Fitting a nanobody to a helical protein from Enterococcus villorum

A lone tryptophan, the only one in its chain, lies in an otherwise strongly acidic, largely helical site on the target, a DUF1048 domain-containing protein from Enterococcus villorum. The binder is a nanobody. All structures and binding changes here are a model's predictions, not laboratory observations.

Target sequence: MMFRKMIEEKKDWHAYMNRVKKLPEDYQMVYKECRKYFFKVLSVETFQMAECLQEILDLFEEGSTNGKAVLDITGKDIAAFCDGLIESQKY

Starting nanobody: QVQLVESGGGLVQAGGSLRLSCAASGFTLSRGSSHWYRQAPGKEREWVAAILRSDSITHYADSVKGRFTISRDNAKNTVYLQMNSLKPEDTAVYYCNVRLFIRPFYREQYWGQGTQVTVSS

Predicted complex (target, then binder):
Amino acid sequence: MMFRKMIEEKKDWHAYMNRVKKLPEDYQMVYKECRKYFFKVLSVETFQMAECLQEILDLFEEGSTNGKAVLDITGKDIAAFCDGLIESQKY
Amino acid sequence: QVQLVESGGGLVQAGGSLRLSCAASGFTLSRGSSHWYRQAPGKEREWVAAILRSDSITHYADSVKGRFTISRDNAKNTVYLQMNSLKPEDTAVYYCNVRLFIRPFYREQYWGQGTQVTVSS
């Protein structure tokens, strides 16, 4: 059980990181800012942070493919954007 | 056991409106993000709109922005696409897609069967 769980987690992480690396450079910069913000405000809720980051990644992939600027998706207030994602998961 | 069932498609004149529905069963829709995609004959499936777990976060493809509105009714466990000012270029099969975040760095996707929208000139 534990060995298979480690293999699945490693595969999940690699697939996830490959998706992040395929984003345009400006998207990757904003993604990193979101991750930093979540570390600051969600430090004890690691699953919640992973959910928010995955939702951001989905959105960024669609936005970049559609030719949008990353700030058209998040707005200039990246912290407010992240707070909106956190609010959807309370309680 | 997750099911997504689209409805509301049909034939409509250019400039007209339609409202698509995607009713979910087997999970709570508000715990995932919902998307609409469309596929015209001979073309690749393209993303149309998204509504995130937060109802206040919606996004649209540029080709539909200002004309289409995605929304969710959590009491009915249903996501909608209101399509106004329809053009012949909007003719496609429209698909509902839901993404559930079931573990760190992994998510499931579910697709409906699609509903046909045909816009006549």
């Amino acid at each position: 059980m534990m060995f298979r769980k480690m293999i699945e987690e490693k595969k999940d992480w690699h697939a996830y990181m490959n998706r992040v690396k395929k984003l345009p450079e400006d998207y990757q910069m904003v993604y990193k800012e979101c991750r930093k913000y979540f570390f600051k405000v969600l430090s004890v809720e690691t699953f919640q942070m992973a959910e928010c980051l995955q939702e951001i990644l989905d959105l960024f992939e669609e936005g970049s493919t559609n030719g949008k600027a990353v700030l058209d998706i998040t707005g200039k207030d990246i912290a407010a954007f992240c707070d909106g994602l956190i609010e959807s998961q309370k309680y | 056991q997750v099911q997504l069932v689209e409805s509301g498609g049909g034939l409509v004149q250019a400039g007209g409106s339609l409202r698509l529905s995607c009713a979910a069963s087997g999970f709570t829709l508000s715990r995932g993000s919902s998307h609409w995609y469309r596929q015209a004959p001979g073309k690749e499936r393209e993303w149309v709109a998204a509504i995130l777990r937060s109802d206040s976060i919606t996004h649209y493809a540029d080709s539909v922005k200002g004309r289409f509105t995605i929304s969710r009714d959590n009491a009915k466990n249903t996501v909608y696409l209101q399509m106004n000012s329809l053009k012949p270029e909007d003719t496609a099969v429209y698909y509902c897609n839901v993404r559930l975040f079931i573990r760190p760095f992994y998510r499931e996707q579910y697709w409906g069967q699609g509903t046909q929208v045909t816009v006549s000139s």

Numbering runs sequentially along each chain and follows no antibody scheme. The nanobody's CDR3 lies near that tryptophan, Trp13, and the target's Gln54 and Asp58, while CDR2 faces the target's Glu51, Glu55 and Leu85. Each step changes the working design, the best nanobody so far, and is compared with it.

Q: In CDR3, the nanobody's Phe101 rests on the target's Gln54 and Glu55, and Ile102 grazes the target's Phe47. What is F101Y + I102P predicted to do to the strength of the complex?

A: Strengthen it, so both changes enter the working design. Tyr101 keeps the old contacts and also packs against and hydrogen-bonds to the target's Asp58, while Pro102 still only grazes Phe47. The hydroxyl may help, and proline may stiffen the loop, but their effects cannot be separated.

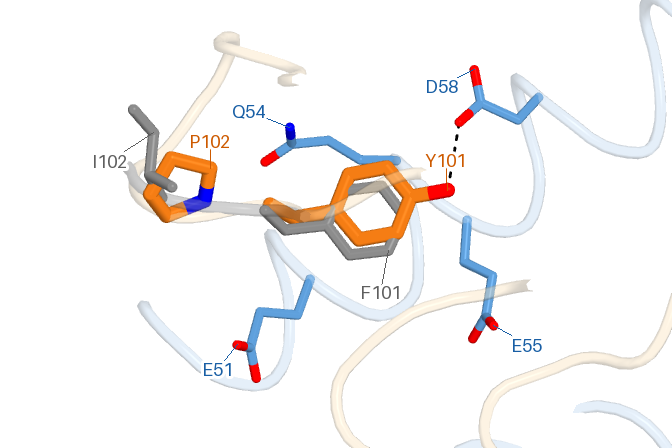
F101Y + I102P near the target's Gln54, Glu55 and Asp58, with old side chains gray, new ones orange and target residues blue. The close-ups each come from a single predicted structure, whose polar contacts are dashed; the text counts only contacts that most of the models share.

Q: Tyr101 meets the target's Gln54, Glu55 and Asp58, and its CDR3 neighbor Arg103 forms a salt bridge with the target's Asp12. Is Y101A + R103Y a gain, a loss or neutral for predicted binding?

A: A large loss, with no reliable placement on the target. A ring and a positive charge disappear together, and either could matter.

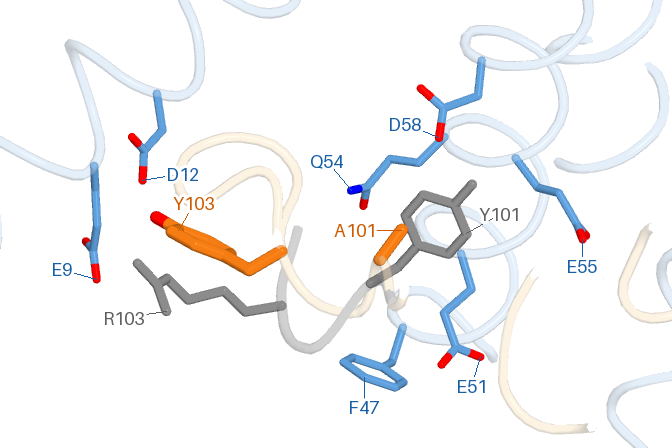
Y101A + R103Y laid onto the working design's pose, near the target's Asp12, Gln54, Glu55 and Asp58.

Q: Is R103N alone, at the salt bridge to the target's Asp12, expected to be beneficial, detrimental or neutral?

A: Strongly detrimental, and the model cannot dock it with confidence. Asparagine is polar but short and uncharged, which suggests that this position needs arginine's reach, charge or both.

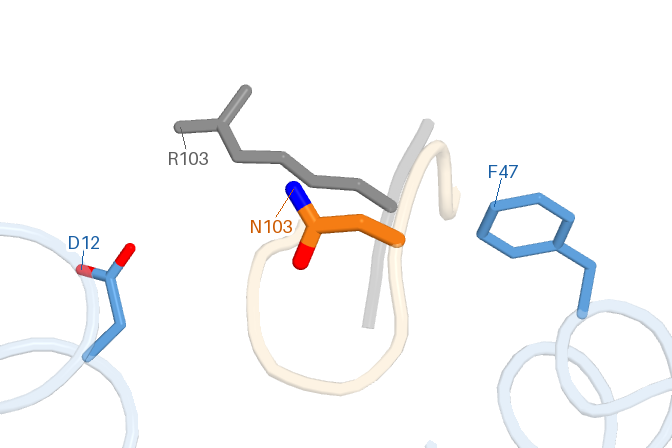
R103N beside the target's Asp12 and Phe47.

Q: Phe105 in CDR3 lies against the target's Asp12, Trp13 and Tyr16, its backbone hydrogen-bonded to Gln54. How does F105R affect the modelled complex?

A: It weakens it. Arg105 keeps Trp13, Tyr16 and the backbone bond, but stops packing on Asp12, which the nanobody's Tyr106 now touches. A flat ring probably suits this aromatic patch better than a flexible, charged chain.

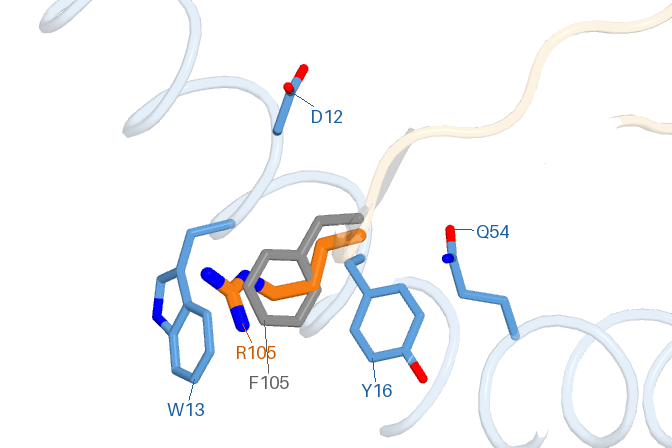
F105R beside the target's Asp12, Trp13, Tyr16 and Gln54.

Q: Ile57 in CDR2 touches the target's Gly84 and Leu85, while Tyr101 spans Gln54, Glu55 and Asp58. Is I57V + Y101N a predicted gain, a loss or neutral?

A: A loss. Val57 retains only Leu85, and Asn101 only Gln54, with which it forms a hydrogen bond. Both smaller side chains cover less of the target, so either may contribute.

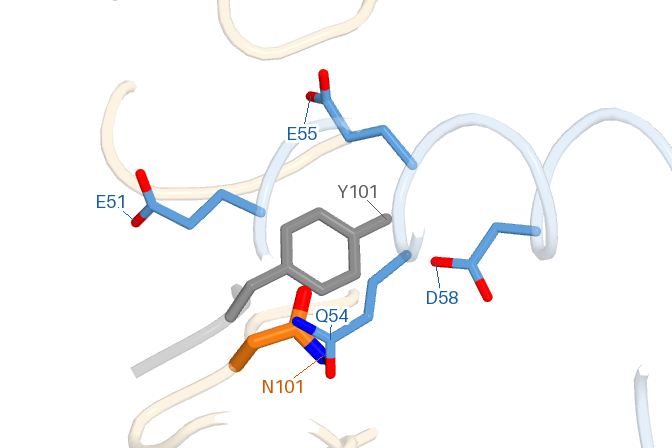
Y101N near the target's Gln54, Glu55 and Asp58.

Q: Pro104 in CDR3 sits on the target's Phe47 and Ala50, and Tyr101 is bonded to the target's Asp58. Which label fits the prediction for Y101T + P104T: beneficial, detrimental or neutral?

A: Highly detrimental, with no dependable pose. Threonine's hydroxyl probably cannot reach as far as tyrosine's, though removing the proline may also play a part.

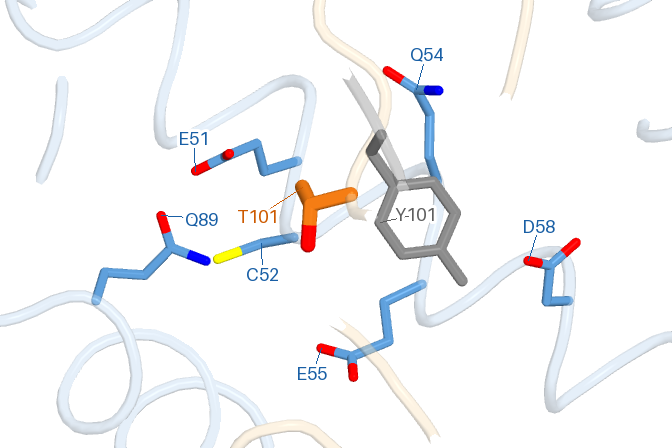
Y101T laid onto the working design's pose, near the target's Gln54, Glu55 and Asp58.

Q: Arg103 pairs with the target's Asp12. What does R103W do to the computed strength of the complex?

A: It weakens it greatly, and no convincing arrangement emerges. A large side chain fails as a small one does, pointing to the positive charge as the missing ingredient.

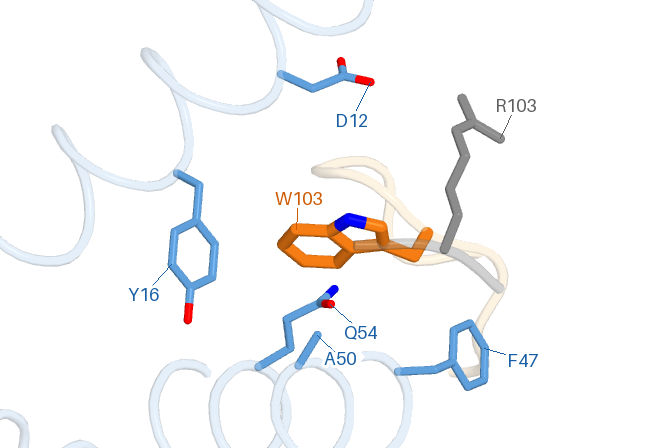
R103W laid onto the working design's pose, near the target's Asp12, Tyr16 and Phe47.

Q: Pro104 touches the target's Phe47 and Ala50. Arg107, also in CDR3, forms a salt bridge with the target's Asp58, close to the like charge of Arg19. For modelled binding, is P104V + R107K a gain, a loss or neutral?

A: A loss. Val104 keeps only Ala50, while Lys107 keeps the salt bridge, packs on Asp58 and remains near Arg19. These modest differences do not reveal which change is responsible.

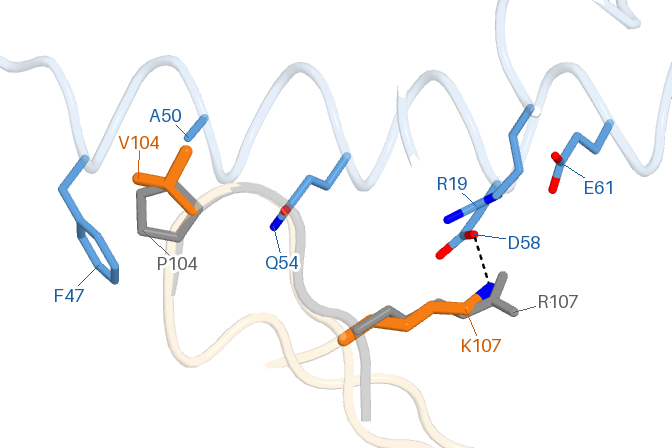
P104V + R107K near the target's Arg19, Phe47, Ala50 and Asp58.

Q: Ser54 in CDR2 just brushes the target's Gly84 and Ser88. Is S54A predicted to be beneficial, detrimental or neutral?

A: Neutral, and the working design keeps serine. Alanine makes the same faint contacts, so the hydroxyl seems to add little.

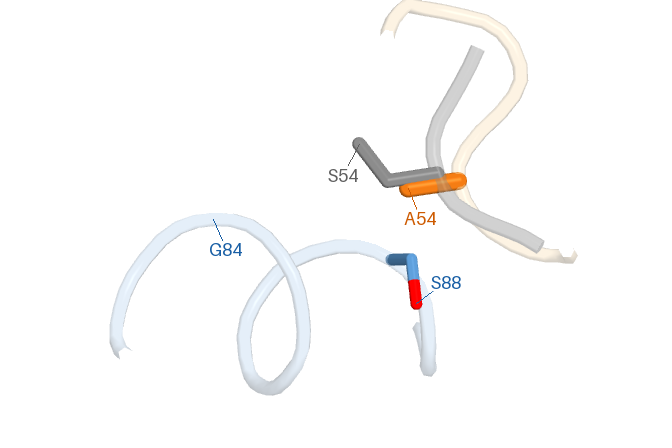
S54A beside the target's Gly84 and Ser88.

Q: Ser33 in CDR1 rests against the target's Glu55, and Ser54 lies near the target's Ser88. What should S33N + S54H do to the complex, according to the model?

A: Weaken it. His54 gains packing with the target's Ser88 and Tyr91, but Asn33 hardly meets Glu55. The nanobody's Leu52 and Arg53 also stop packing on that glutamate, and Arg53 loses its backbone bond to it. The added bulk may push CDR2 out of place.

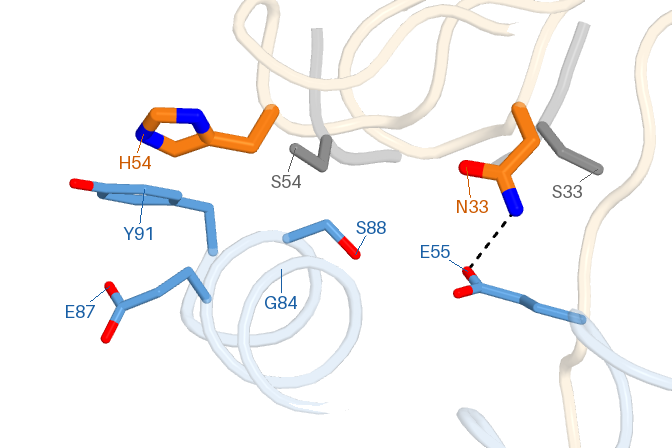
S33N + S54H near the target's Glu55, Ser88 and Tyr91.

Q: Ser33 touches the target's Glu55, with more acidic residues nearby. Is S33R a computed gain, a loss or neutral?

A: A severe loss, leaving the nanobody without a trustworthy pose. The charge looks complementary, but there is probably too little room for arginine.

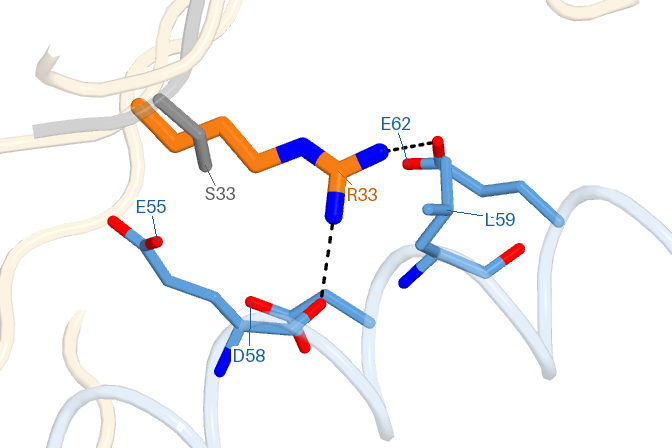
S33R near the target's Glu55, Asp58, Leu59 and Glu62.

Q: Pro104 contacts the target's Phe47 and Ala50. Does the model find P104R beneficial, detrimental or neutral?

A: Neutral, and it is not adopted. Arg104 keeps only Ala50, while the backbone of the nanobody's Arg103 gains a hydrogen bond to the target's Gln54. Neither this proline nor its Phe47 contact appears essential.

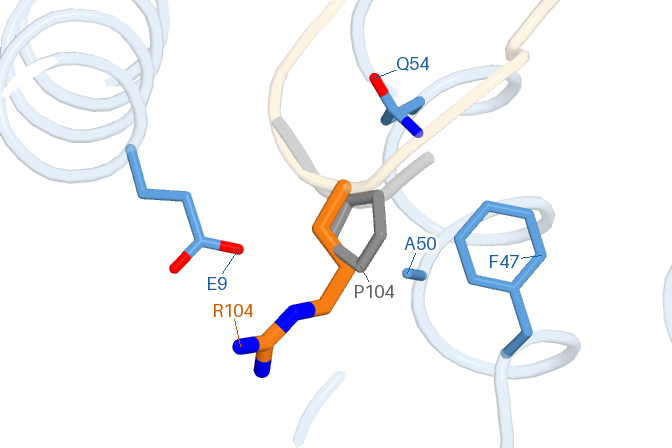
P104R near the target's Phe47, Ala50 and Gln54.

Q: Arg99 in CDR3 packs on the target's Asp58 and forms salt bridges with Asp58 and Glu62. What is the predicted effect of R99K on the complex?

A: It strengthens it, and Lys99 joins the working design. Lysine still packs on Asp58 but makes neither salt bridge, so the contacts do not explain the improvement.

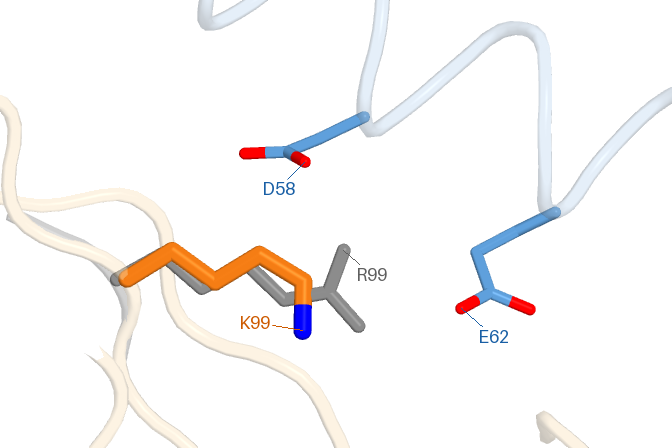
R99K beside the target's Asp58 and Glu62.

Q: Arg53 in CDR2 packs against and forms salt bridges with the target's Glu51 and Glu55, and its backbone bonds to Glu55. Is R53S a gain, a loss or neutral in expected binding?

A: A loss. Ser53 keeps the backbone bond and hydrogen-bonds to the target's Glu55 and Ser88, while the nanobody's Ile57 loses the target's Gly84. Neutral hydrogen bonds apparently cannot replace a long, positive side chain across two glutamates.

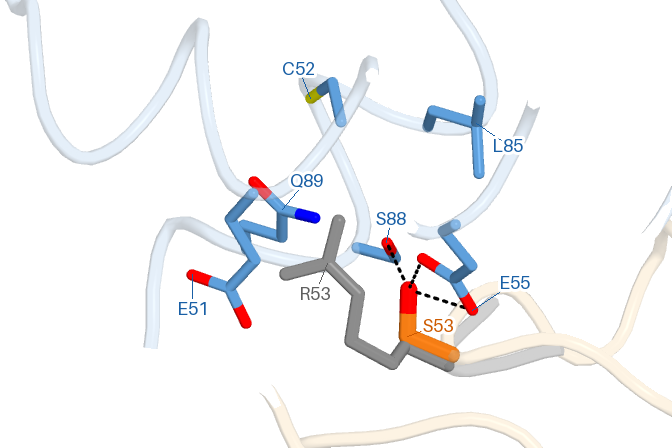
R53S near the target's Glu51, Glu55 and Ser88.

Q: Tyr101 covers the target's Gln54, Glu55 and Asp58, and Phe105 covers the target's Asp12, Trp13 and Tyr16. Is Y101W + F105Y modelled as beneficial, detrimental or neutral?

A: Neutral, so the working design stands. Trp101 no longer packs on Asp58 but keeps the hydrogen bond and its other contacts, and Tyr105 reproduces the phenylalanine's. Both positions seem to accept another ring, at least in combination.

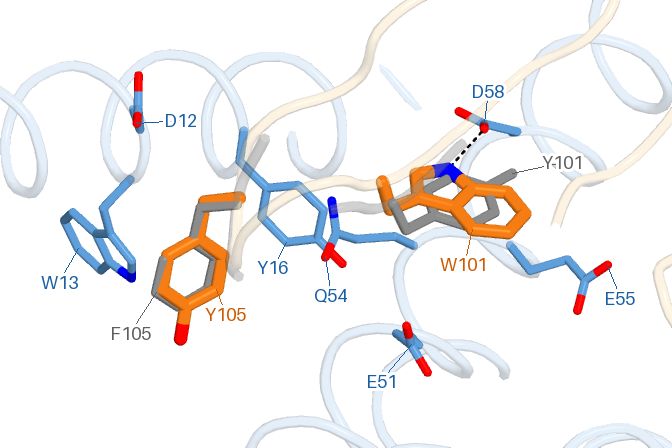
Y101W + F105Y near the target's Trp13, Tyr16, Glu55 and Asp58.

Q: Arg103 and Phe105 both meet the target's Asp12, and Phe105 also meets Trp13, Tyr16 and Gln54. What does R103Y + F105Y do to predicted binding strength?

A: It weakens it sharply, and the nanobody shifts. Tyr103 merely skims the target's Phe47 and Gln54, while Tyr105 keeps only Trp13 and Tyr16. Since Tyr105 is tolerated in the previous step, the lost salt bridge is the likelier cause.

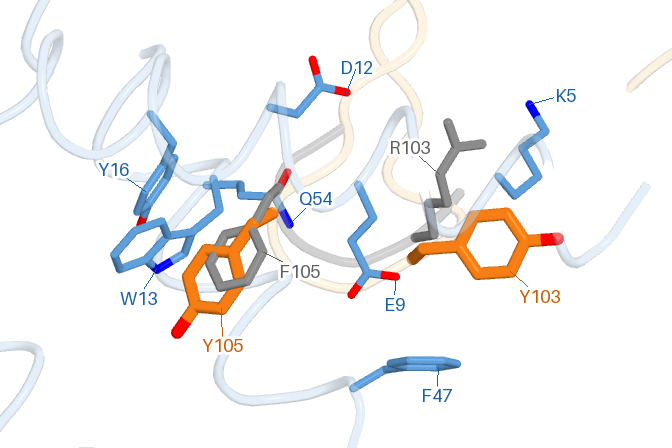
R103Y + F105Y near the target's Asp12, Trp13, Tyr16 and Phe47.

Q: Ser54 now rests on the target's Ser88, and Tyr101 hydrogen-bonds to the target's Asp58. Is S54P + Y101F a gain, a loss or neutral by prediction?

A: A loss. Pro54 adds contact with the target's Leu85, and Phe101 keeps the ring's packing but not the hydrogen bond. That fits a useful role for the hydroxyl, although proline could also strain CDR2.

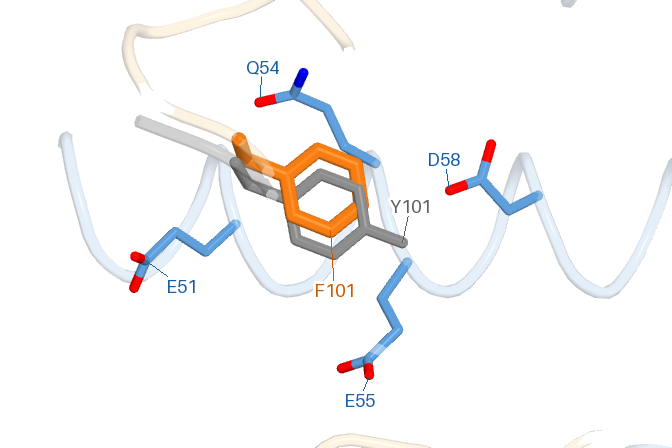
Y101F near the target's Gln54, Glu55 and Asp58.

Q: Tyr101 lies across the target's Gln54, Glu55 and Asp58. Is Y101L computed to be beneficial, detrimental or neutral?

A: Very detrimental, with no credible docking. Leucine offers neither a flat ring nor a hydrogen-bond donor, so hydrophobic bulk alone seems a poor match for this polar surface.

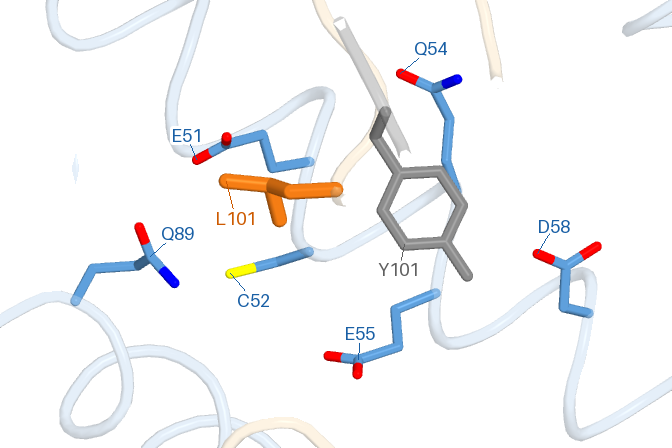
Y101L laid onto the working design's pose, near the target's Gln54, Glu55 and Asp58.

The best design overall carries R99K + F101Y + I102P. Its predicted binding is far better than the starting nanobody's, and the modelled interface is moderately confident.

Final nanobody: QVQLVESGGGLVQAGGSLRLSCAASGFTLSRGSSHWYRQAPGKEREWVAAILRSDSITHYADSVKGRFTISRDNAKNTVYLQMNSLKPEDTAVYYCNVKLYPRPFYREQYWGQGTQVTVSS

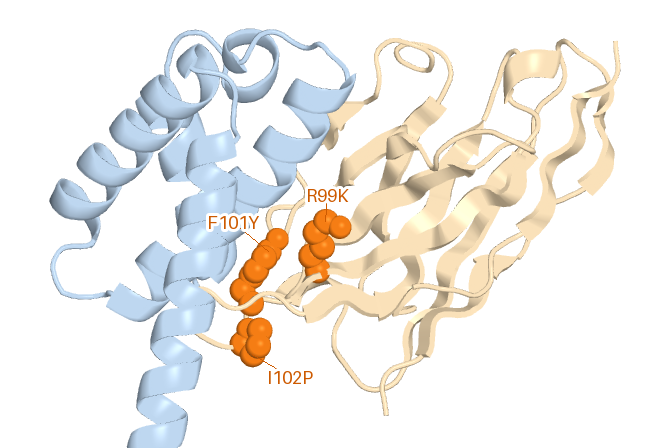
The whole final complex, with the target pale blue, the nanobody pale orange and the side chains that differ from the start as orange spheres.

The predictions favor well-placed positive charges and aromatic rings. In the nanobody, they call for arginine at 103, facing the target's Asp12, and at 53, across the target's Glu51 and Glu55. Position 101 does best with a ring that can donate a hydrogen bond to the target's Asp58, and 105 with a ring against the target's Trp13 and Tyr16. Lysine is preferred to arginine at 99, for reasons that remain unclear.

Pro102, Ile57 and Arg107 stay in the nanobody, but none is tested alone. Its framework residues Tyr37, Trp47, Tyr60 and Asp62 meet the target's Glu62, Asn66 and Lys68 and are never varied. There is some freedom at 104, which accepts arginine, and at 54, which accepts alanine.

The predictions argue against uncharged residues at 103, non-aromatic ones at 101 and anything bulky at 33. Even on this acidic site, extra arginine is no general remedy, as positions 33 and 105 show.